# Nanobody design review: SimB

Target, SimB: MLIRLFLVLSFLTFNVFADEVDFSKVDCNSVETRKALIEEYNEILSSYGITVVDSYNQKTIQKEINKLVCYGVYKYSDGSSEYVIYKAYPNSLGELISEFKPINE

Starting nanobody, numbered sequentially along the chain: QVQLQESGGGLVQAGGSLRLSCAASGYTFSNRPMGWYRQAPGKEREFVAAILMFNLTLYADSVKGRFTISRDNAKNTVYLQMNSLKPEDTAVYYCAAGLRFGGSTFDYWGQGTQVTVSS

Co-folded model of the target and the binder:
């Protein structure tokens, strides 16, 4: 009981490197980046019964220190596809946040 | 349960090299943050290097150009190649890993491995 309290309370040394992450050399359409985007989105989608099987025509909309915006096509296991905006940026706690937002229309 | 196991520490002469390894178990970290911190006697734990999503790397100014972080996602292992070692690099080196996909925070820590650089 006391050991659990000690580990939870005394440890939280969050590393706030989000303001120092340099996305300026990232190419959203590179094979490496598209593979990582597929992996990341599939983790989010894992409980919904659909899988991203491909991503292509990614455009790098914004890339700088602490911010990345990608826009491209994601193809799903049911044969459908859609355009999705991906963003990476720091929240107010200094944590790097990644989000995917489908564009329908 | 996430477990981190460091290896590769030891005694080395100034100007020499060491390669640290940290193997992770408990789940796959392919695009999650992994990194290295160090703590010298009487000092606070300090950041050394991290590898983040898209294989983006960060280094402390004191090690930039001498240390290289890398990882092997198939082995869930992160490496720290330390070249041109100085007595000031003497410390316990800790591996760290984060849970958030695409994040930059560290939630799990290894037990540390001693690196001693003699003059």
């Amino acid at each position: 009981m006391l050991i659990r309290l000690f580990l939870v309370l005394s440890f939280l040394t969050f590393n706030v490197f989000a303001d120092e992450v340099d996305f300026s050399k990232v190419d959203c359409n590179s094979v490496e980046t598209r593979k990582a985007l597929i992996e990341e989105y599939n983790e989010i989608l894992s409980s919904y019964g659909i899988t991203v099987v491909d991503s292509y025509n990614q455009k790098t909309i914004q890339k700088e220190i602490n911010k990345l915006v990608c826009y491209g096509v994601y193809k799903y296991s049911d044969g459908s596809s859609e355009y999705v905006i991906y963003k990476a940026y720091p929240n107010s706690l200094g944590e790097l946040i990644s989000e995917f937002k489908p564009i329908n229309e | 349960q996430v477990q981190l196991q460091e290896s590769g520490g030891g005694l080395v002469q100034a100007g020499g090299s060491l390669r640290l390894s940290c193997a992770a178990s408990g789940y796959t970290f392919s695009n999650r943050p992994m990194g290295w911190y160090r703590q010298a006697p009487g000092k606070e734990r300090e950041f050394v290097a991290a590898i983040l999503m898209f294989n983006l790397t960060l280094y402390a100014d004191s090690v930039k150009g001498r240390f290289t972080i890398s990882r092997d996602n198939a082995k869930n292992t992160v490496y720290l190649q330390m070249n041109s070692l100085k007595p000031e690099d003497t410390a316990v080196y800790y591996c760290a890993a984060g849970l958030r996909f695409g994040g930059s925070t560290f939630d799990y820590w290894g037990q540390g491995t001693q690196v001693t650089v003699s003059s």

All structures and binding effects described here are computed predictions, not measurements.

## CDR2 and its neighbouring loops

With aspartate in place of the binder's Leu52, lysine in place of Arg100 and threonine in place of Phe106, modelling suggests a large loss of affinity against the starting design, our initial reference. In that design, Leu52 in CDR2 rests on target Val21, Arg100 in CDR3 forms a salt bridge with target Glu95, and Phe106 has no steady partner. The variant has no reliable pose. A charge on a hydrophobic contact may be costly, but the swaps cannot be separated.

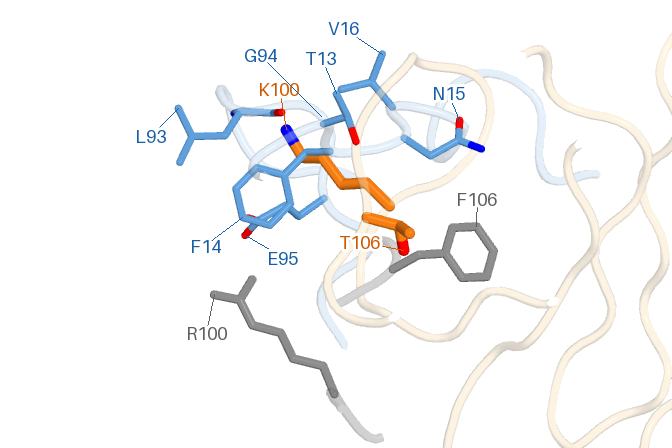
Lysine in place of Arg100 and threonine in place of Phe106, overlaid on the reference pose near target Asn15 and Glu95, with old side chains gray, new ones orange and target residues blue. Each close-up shows one of several predicted models, with close polar atoms joined by dashes; the description keeps to bonds found in a majority of the models.

If glutamine is put in place of Leu58 in CDR2, binding is likely to be better. Leucine lies against target Glu20 and Val21, whereas glutamine hydrogen-bonds to the Glu20 backbone, which probably suits an amide better than a hydrocarbon. Binder Ser104 also gains a hydrogen bond to the target's Ala18 backbone. This variant becomes the reference.

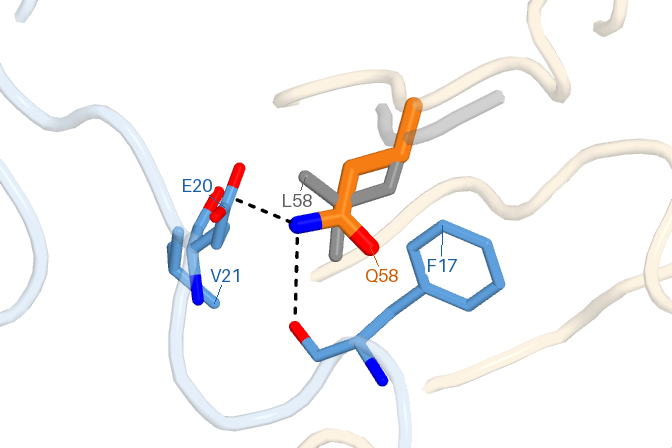
Glutamine in place of Leu58, beside target Phe17, Glu20 and Val21.

The variant with tryptophan in place of Asn31 in CDR1 and methionine in place of Leu56 in CDR2 has far lower predicted affinity than the reference. Asn31 touches target Ala36 and hydrogen-bonds to Glu39, while Leu56 sits against target Phe23 and Val26. No dependable pose emerges to show whether tryptophan's bulk or methionine's flexibility is responsible.

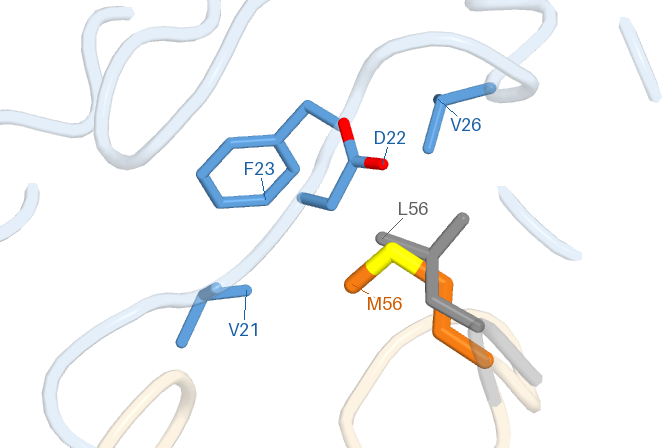
Methionine in place of Leu56, near target Phe23 and Val26.

With glycine in place of the binder's Ser30, alanine in place of Leu52 and isoleucine in place of Met53, modelling suggests a steep loss of affinity. Ser30 only grazes target Glu39, but Leu52 covers target Val21, and Met53 meets target Phe23 and Tyr86. Reduced hydrophobic packing is a plausible cause, though the variant cannot be placed with confidence.

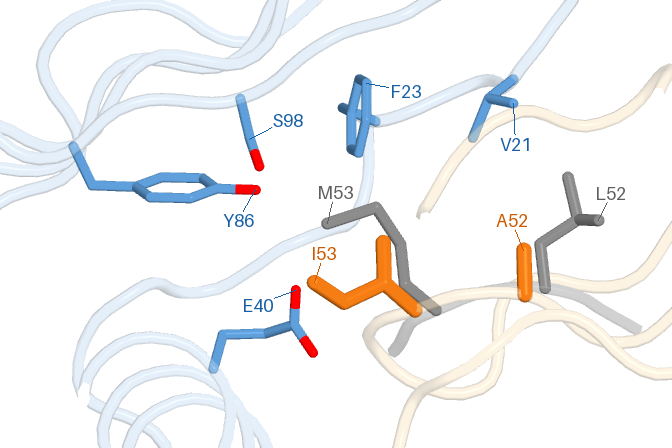
Isoleucine in place of Met53 and alanine in place of Leu52, near target Val21, Phe23 and Tyr86.

## CDR1 and CDR3 along the target's helix and strand

If the binder takes histidine in place of Asn31, isoleucine in place of Met53 and serine in place of Gly102, binding is likely to improve. His31 keeps the contact with target Ala36 but drops the Glu39 hydrogen bond, and Ile53 also settles on Ala36. Ser102 lies against target Leu96 and hydrogen-bonds to its backbone. The pose shifts, bringing binder Phe54 onto target Tyr86 and binder Phe101 onto target Glu39 at the expense of some other contacts. No swap can take sole credit, and all three enter the reference.

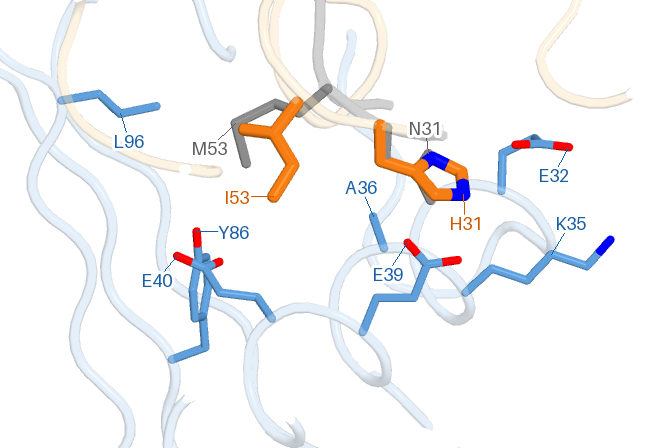
Histidine in place of Asn31 and isoleucine in place of Met53, near target Ala36, Glu39 and Glu40.

The variant with asparagine in place of Tyr27 in CDR1 has about the same predicted affinity as the reference. Tyrosine only brushes target Glu43 and asparagine finds no steady partner, so the position seems peripheral. The swap is not kept.

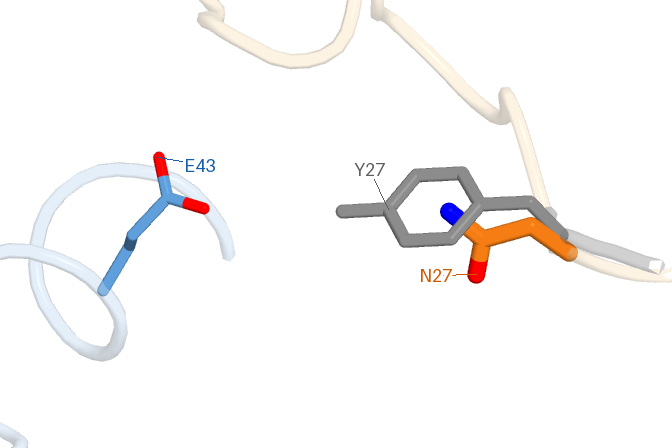
Asparagine in place of Tyr27, near target Glu43.

With tryptophan in place of both Arg100 and Gly103 in CDR3, modelling suggests much weaker binding. Arg100 has no steady contact in this reference, while Gly103 forms a backbone-to-backbone hydrogen bond with target Leu96. Trp100 reaches target Glu40, and Trp103 meets target Phe23 and Leu96. However, the pose shifts, the backbone bond disappears, and binder Phe101 leaves target Glu39, Glu40 and Glu43. The new packing apparently cannot repay those losses.

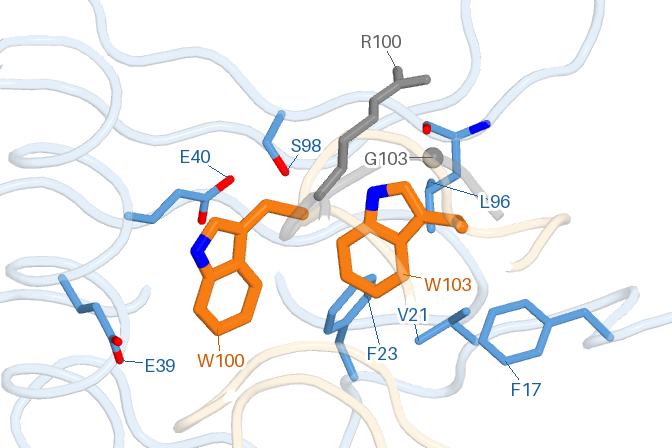
Tryptophan in place of Gly103 and Arg100, near target Phe23, Glu40 and Leu96.

If the binder takes valine in place of His31, serine in place of Gly103 and leucine in place of Phe106, binding is likely to be poorer. Val31 touches target Glu39 as well as Ala36, and Leu106 gains target Phe17 in a shifted pose. Ser103, however, loses the backbone bond to target Leu96. Glycine may permit a loop shape that side chains disfavor, though its effect is not isolated.

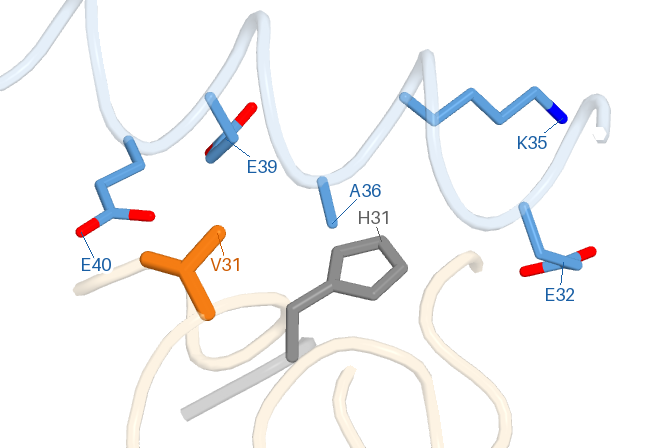
Valine in place of His31, near target Ala36 and Glu39.

The variant with asparagine in place of the binder's Ser30, glycine in place of His31 and tyrosine in place of Phe101 has lower predicted affinity. Asn30 gains a hydrogen bond to target Glu39, and Tyr101 touches the same target glutamates as phenylalanine. Gly31 gives up the packing against target Ala36, the most visible candidate for the loss.

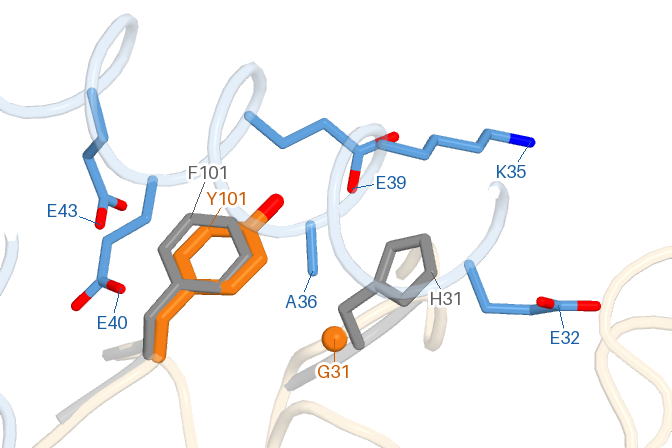
Tyrosine in place of Phe101 and glycine in place of His31, near target Ala36, Glu39, Glu40 and Glu43.

With asparagine in place of the binder's His31, lysine in place of Arg32 and glycine in place of Ser104, modelling suggests that affinity falls. Asn31 still touches target Ala36 and adds a bond to its backbone, and Lys32 preserves the salt bridge to target Glu43. Gly104 trades packing against target Phe17 for a hydrogen bond to Asn15. The cost may lie elsewhere, since the shifted pose takes binder Phe101 off the target helix.

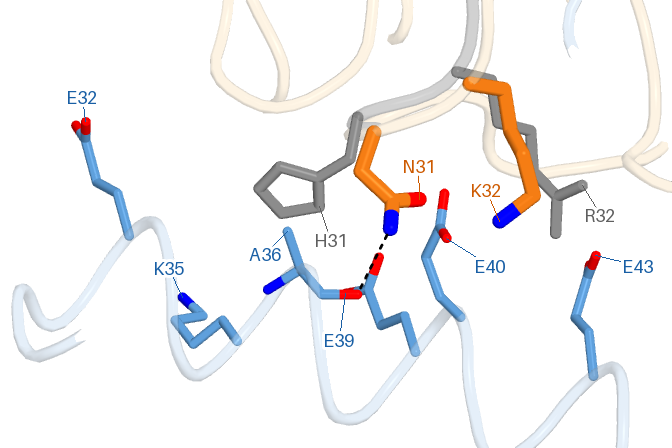
Asparagine in place of His31 and lysine in place of Arg32, near target Ala36 and Glu43.

## CDR2 and the target's hydrophobic surface

If the binder takes glycine in place of Gln58 and arginine in place of Ser102, binding is likely to be far poorer. Both original side chains hydrogen-bond to the target backbone, at Glu20 and Leu96 respectively. Losing those bonds could explain the result, but there is no trustworthy pose to confirm it.

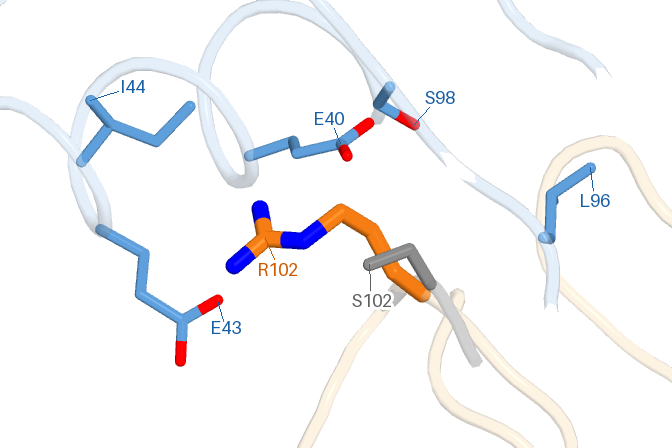
Arginine in place of Ser102, near target Glu40, Leu96 and Ser98.

The variant with aspartate in place of the binder's Leu52, glutamine in place of Phe54 and leucine in place of Ser102 has much lower predicted affinity. In the reference, Leu52 touches target Phe17, and Phe54 nestles among target Val26, Thr33, Ala36, Leu37, Leu68 and Tyr86. Polar groups probably suit these sites poorly, and leucine lacks the hydroxyl that bonds to target Leu96. No convincing pose is found.

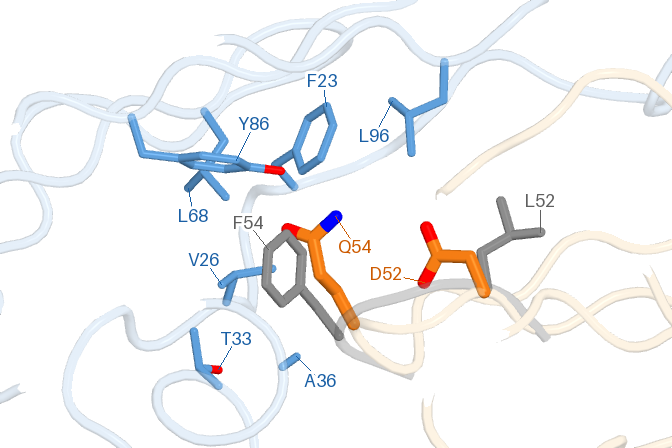
Glutamine in place of Phe54 and aspartate in place of Leu52, overlaid on the reference pose near target Phe23, Val26 and Tyr86.

With tyrosine in place of Leu56 in CDR2, modelling suggests a large drop in affinity. Leucine rests against target Phe23, and this swap alone leaves the binder without a reliable pose. The site may lack room for a larger, rigid ring.

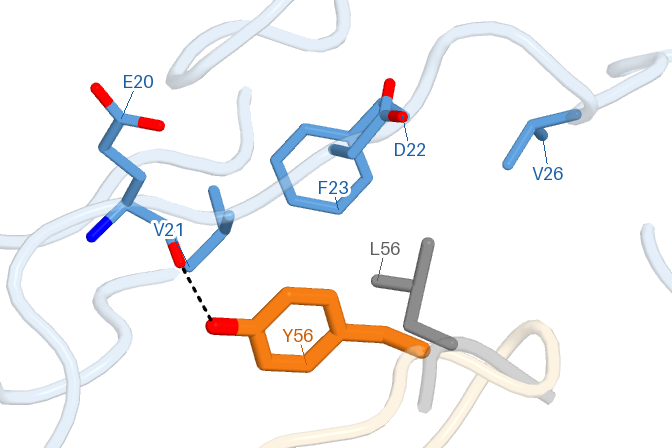
Tyrosine in place of Leu56, near target Asp22, Phe23 and Val26.

## The acidic helix and the CDR2 surface

If asparagine is put in place of Arg32 in CDR1, binding is likely to be much poorer. The salt bridge to target Glu43 vanishes and the pose shifts. Binder Phe101 loses target Glu39 and Glu40, and binder Gly103 loses its bond to target Leu96. A long, positive side chain here may therefore help position CDR3 too.

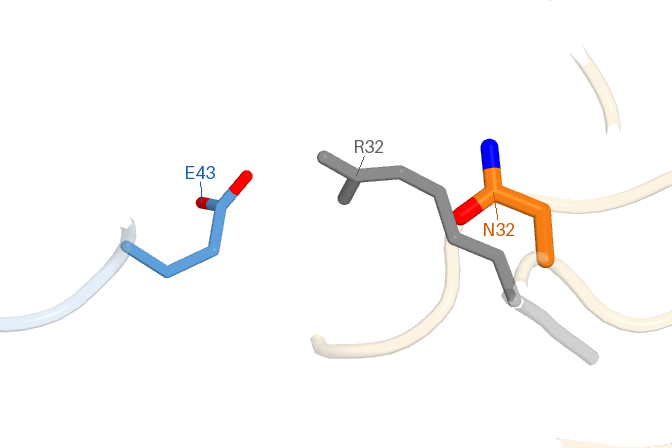
Asparagine in place of Arg32, near target Glu43.

The variant with arginine in place of Gln58 in CDR2 has far lower predicted affinity. Arginine still lies against target Phe17 but loses the hydrogen bond to the Glu20 backbone. Despite the acidic target residues nearby, hydrogen-bond geometry seems to matter more here than positive charge.

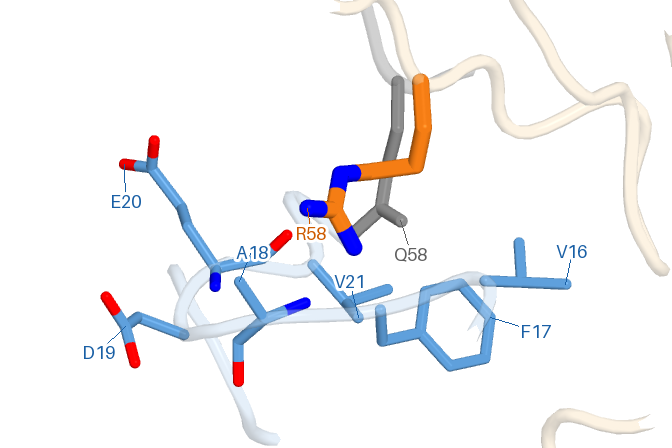
Arginine in place of Gln58, near target Phe17, Asp19 and Glu20.

With valine in place of the binder's Phe54, tryptophan in place of Tyr59 and tyrosine in place of Gly103, modelling suggests a severe loss of affinity. Tyr59 only skims target Ala18, whereas Phe54 fills the hydrophobic pocket and Gly103 pairs with target Leu96. Valine may underfill the pocket and tyrosine may distort CDR3, but without a credible pose the cause stays open.

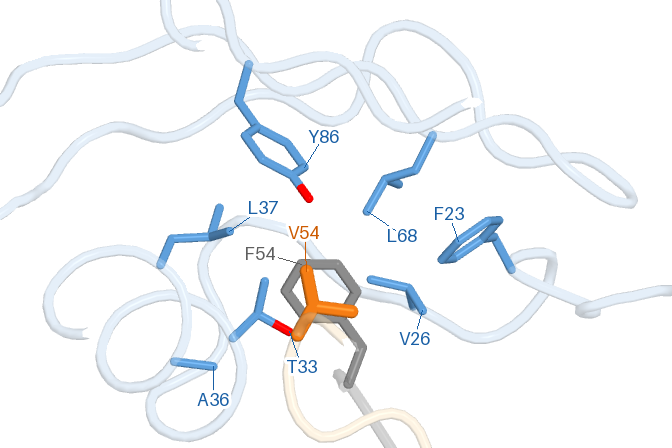
Valine in place of Phe54, near target Val26, Leu37, Leu68 and Tyr86.

If arginine is put in place of Phe101 in CDR3, binding is likely to be poorer. Phenylalanine lies across target Glu39, Glu40 and Glu43. Arginine forms salt bridges with Glu39 and Glu43, yet binder Gly103 loses its backbone bond to target Leu96. Charge pairs carry a desolvation cost, and a ring resting on the glutamates may support the loop better.

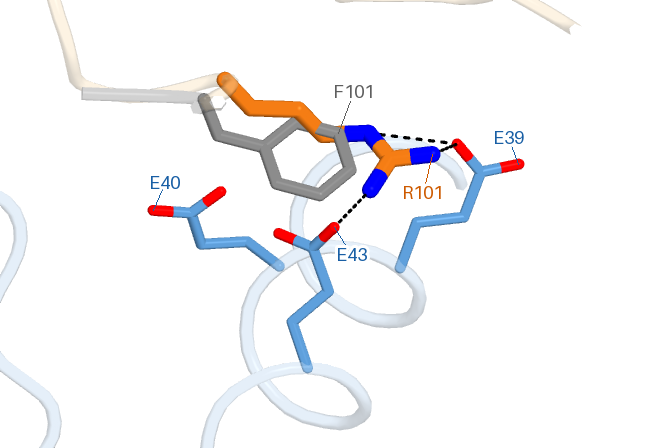
Arginine in place of Phe101, near target Glu39, Glu40 and Glu43.

The variant with glycine in place of Ser30 in CDR1 and alanine in place of Gly98 in CDR3 has higher predicted affinity. Their own contacts do not explain this: position 30 still only grazes target Glu39, and position 98 still has no steady partner. Binder His31, however, gains hydrogen bonds to target Glu32 and Glu39, suggesting an indirect effect on loop shape. Both swaps enter the reference.

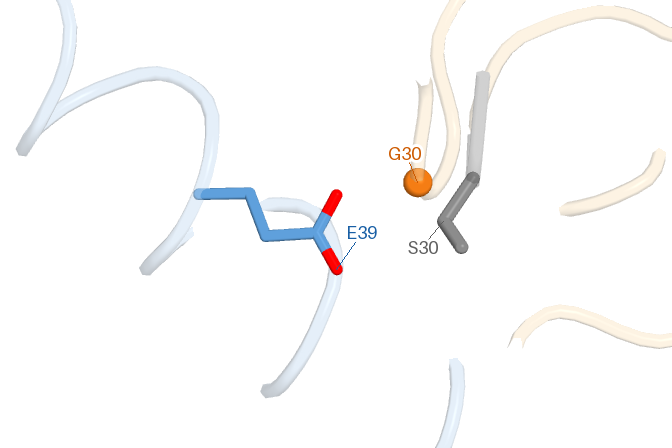
Glycine in place of Ser30, near target Glu39.

## The assembled interface

The best design overall: QVQLQESGGGLVQAGGSLRLSCAASGYTFGHRPMGWYRQAPGKEREFVAAILIFNLTQYADSVKGRFTISRDNAKNTVYLQMNSLKPEDTAVYYCAAALRFSGSTFDYWGQGTQVTVSS

It carries Gly30, His31, Ile53, Gln58, Ala98 and Ser102, and is predicted to bind far better than the starting nanobody. Confidence in its modelled interface is moderate.

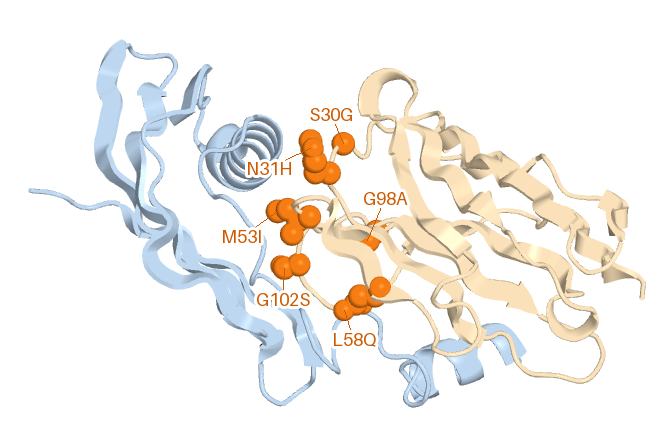
The final complex, with SimB pale blue, the binder pale orange and side chains that differ from the start as orange spheres.

## What SimB wants from a binder

In CDR2, the predictions favor phenylalanine at 54, in the pocket lined by target Phe23, Val26, Thr33, Ala36, Leu37, Leu68 and Tyr86. Aliphatic side chains at 52, 53 and 56 flank it, and glutamine at 58 bonds to the target's Glu20 backbone.

Along the acidic helix, they favor binder His31 for hydrogen bonds to target Glu32 and Glu39, binder Arg32 for the salt bridge to target Glu43, and binder Phe101 across the glutamates. Beside target Leu96, they favor small CDR3 residues, with serine at 102 and glycine at 103. Binder Gly30 and Ala98 are supported only as a pair.

Single swaps in the binder argue against asparagine at 32, tyrosine at 56, and arginine at 58 or 101. Combined swaps caution, less firmly, against shrinking or adding polarity at 52 and 54, replacing His31, or adding bulk at 102 and 103. New contacts and salt bridges are not predicted to help when they come at the cost of Phe101's place on the helix or Gly103's backbone bond to the target strand.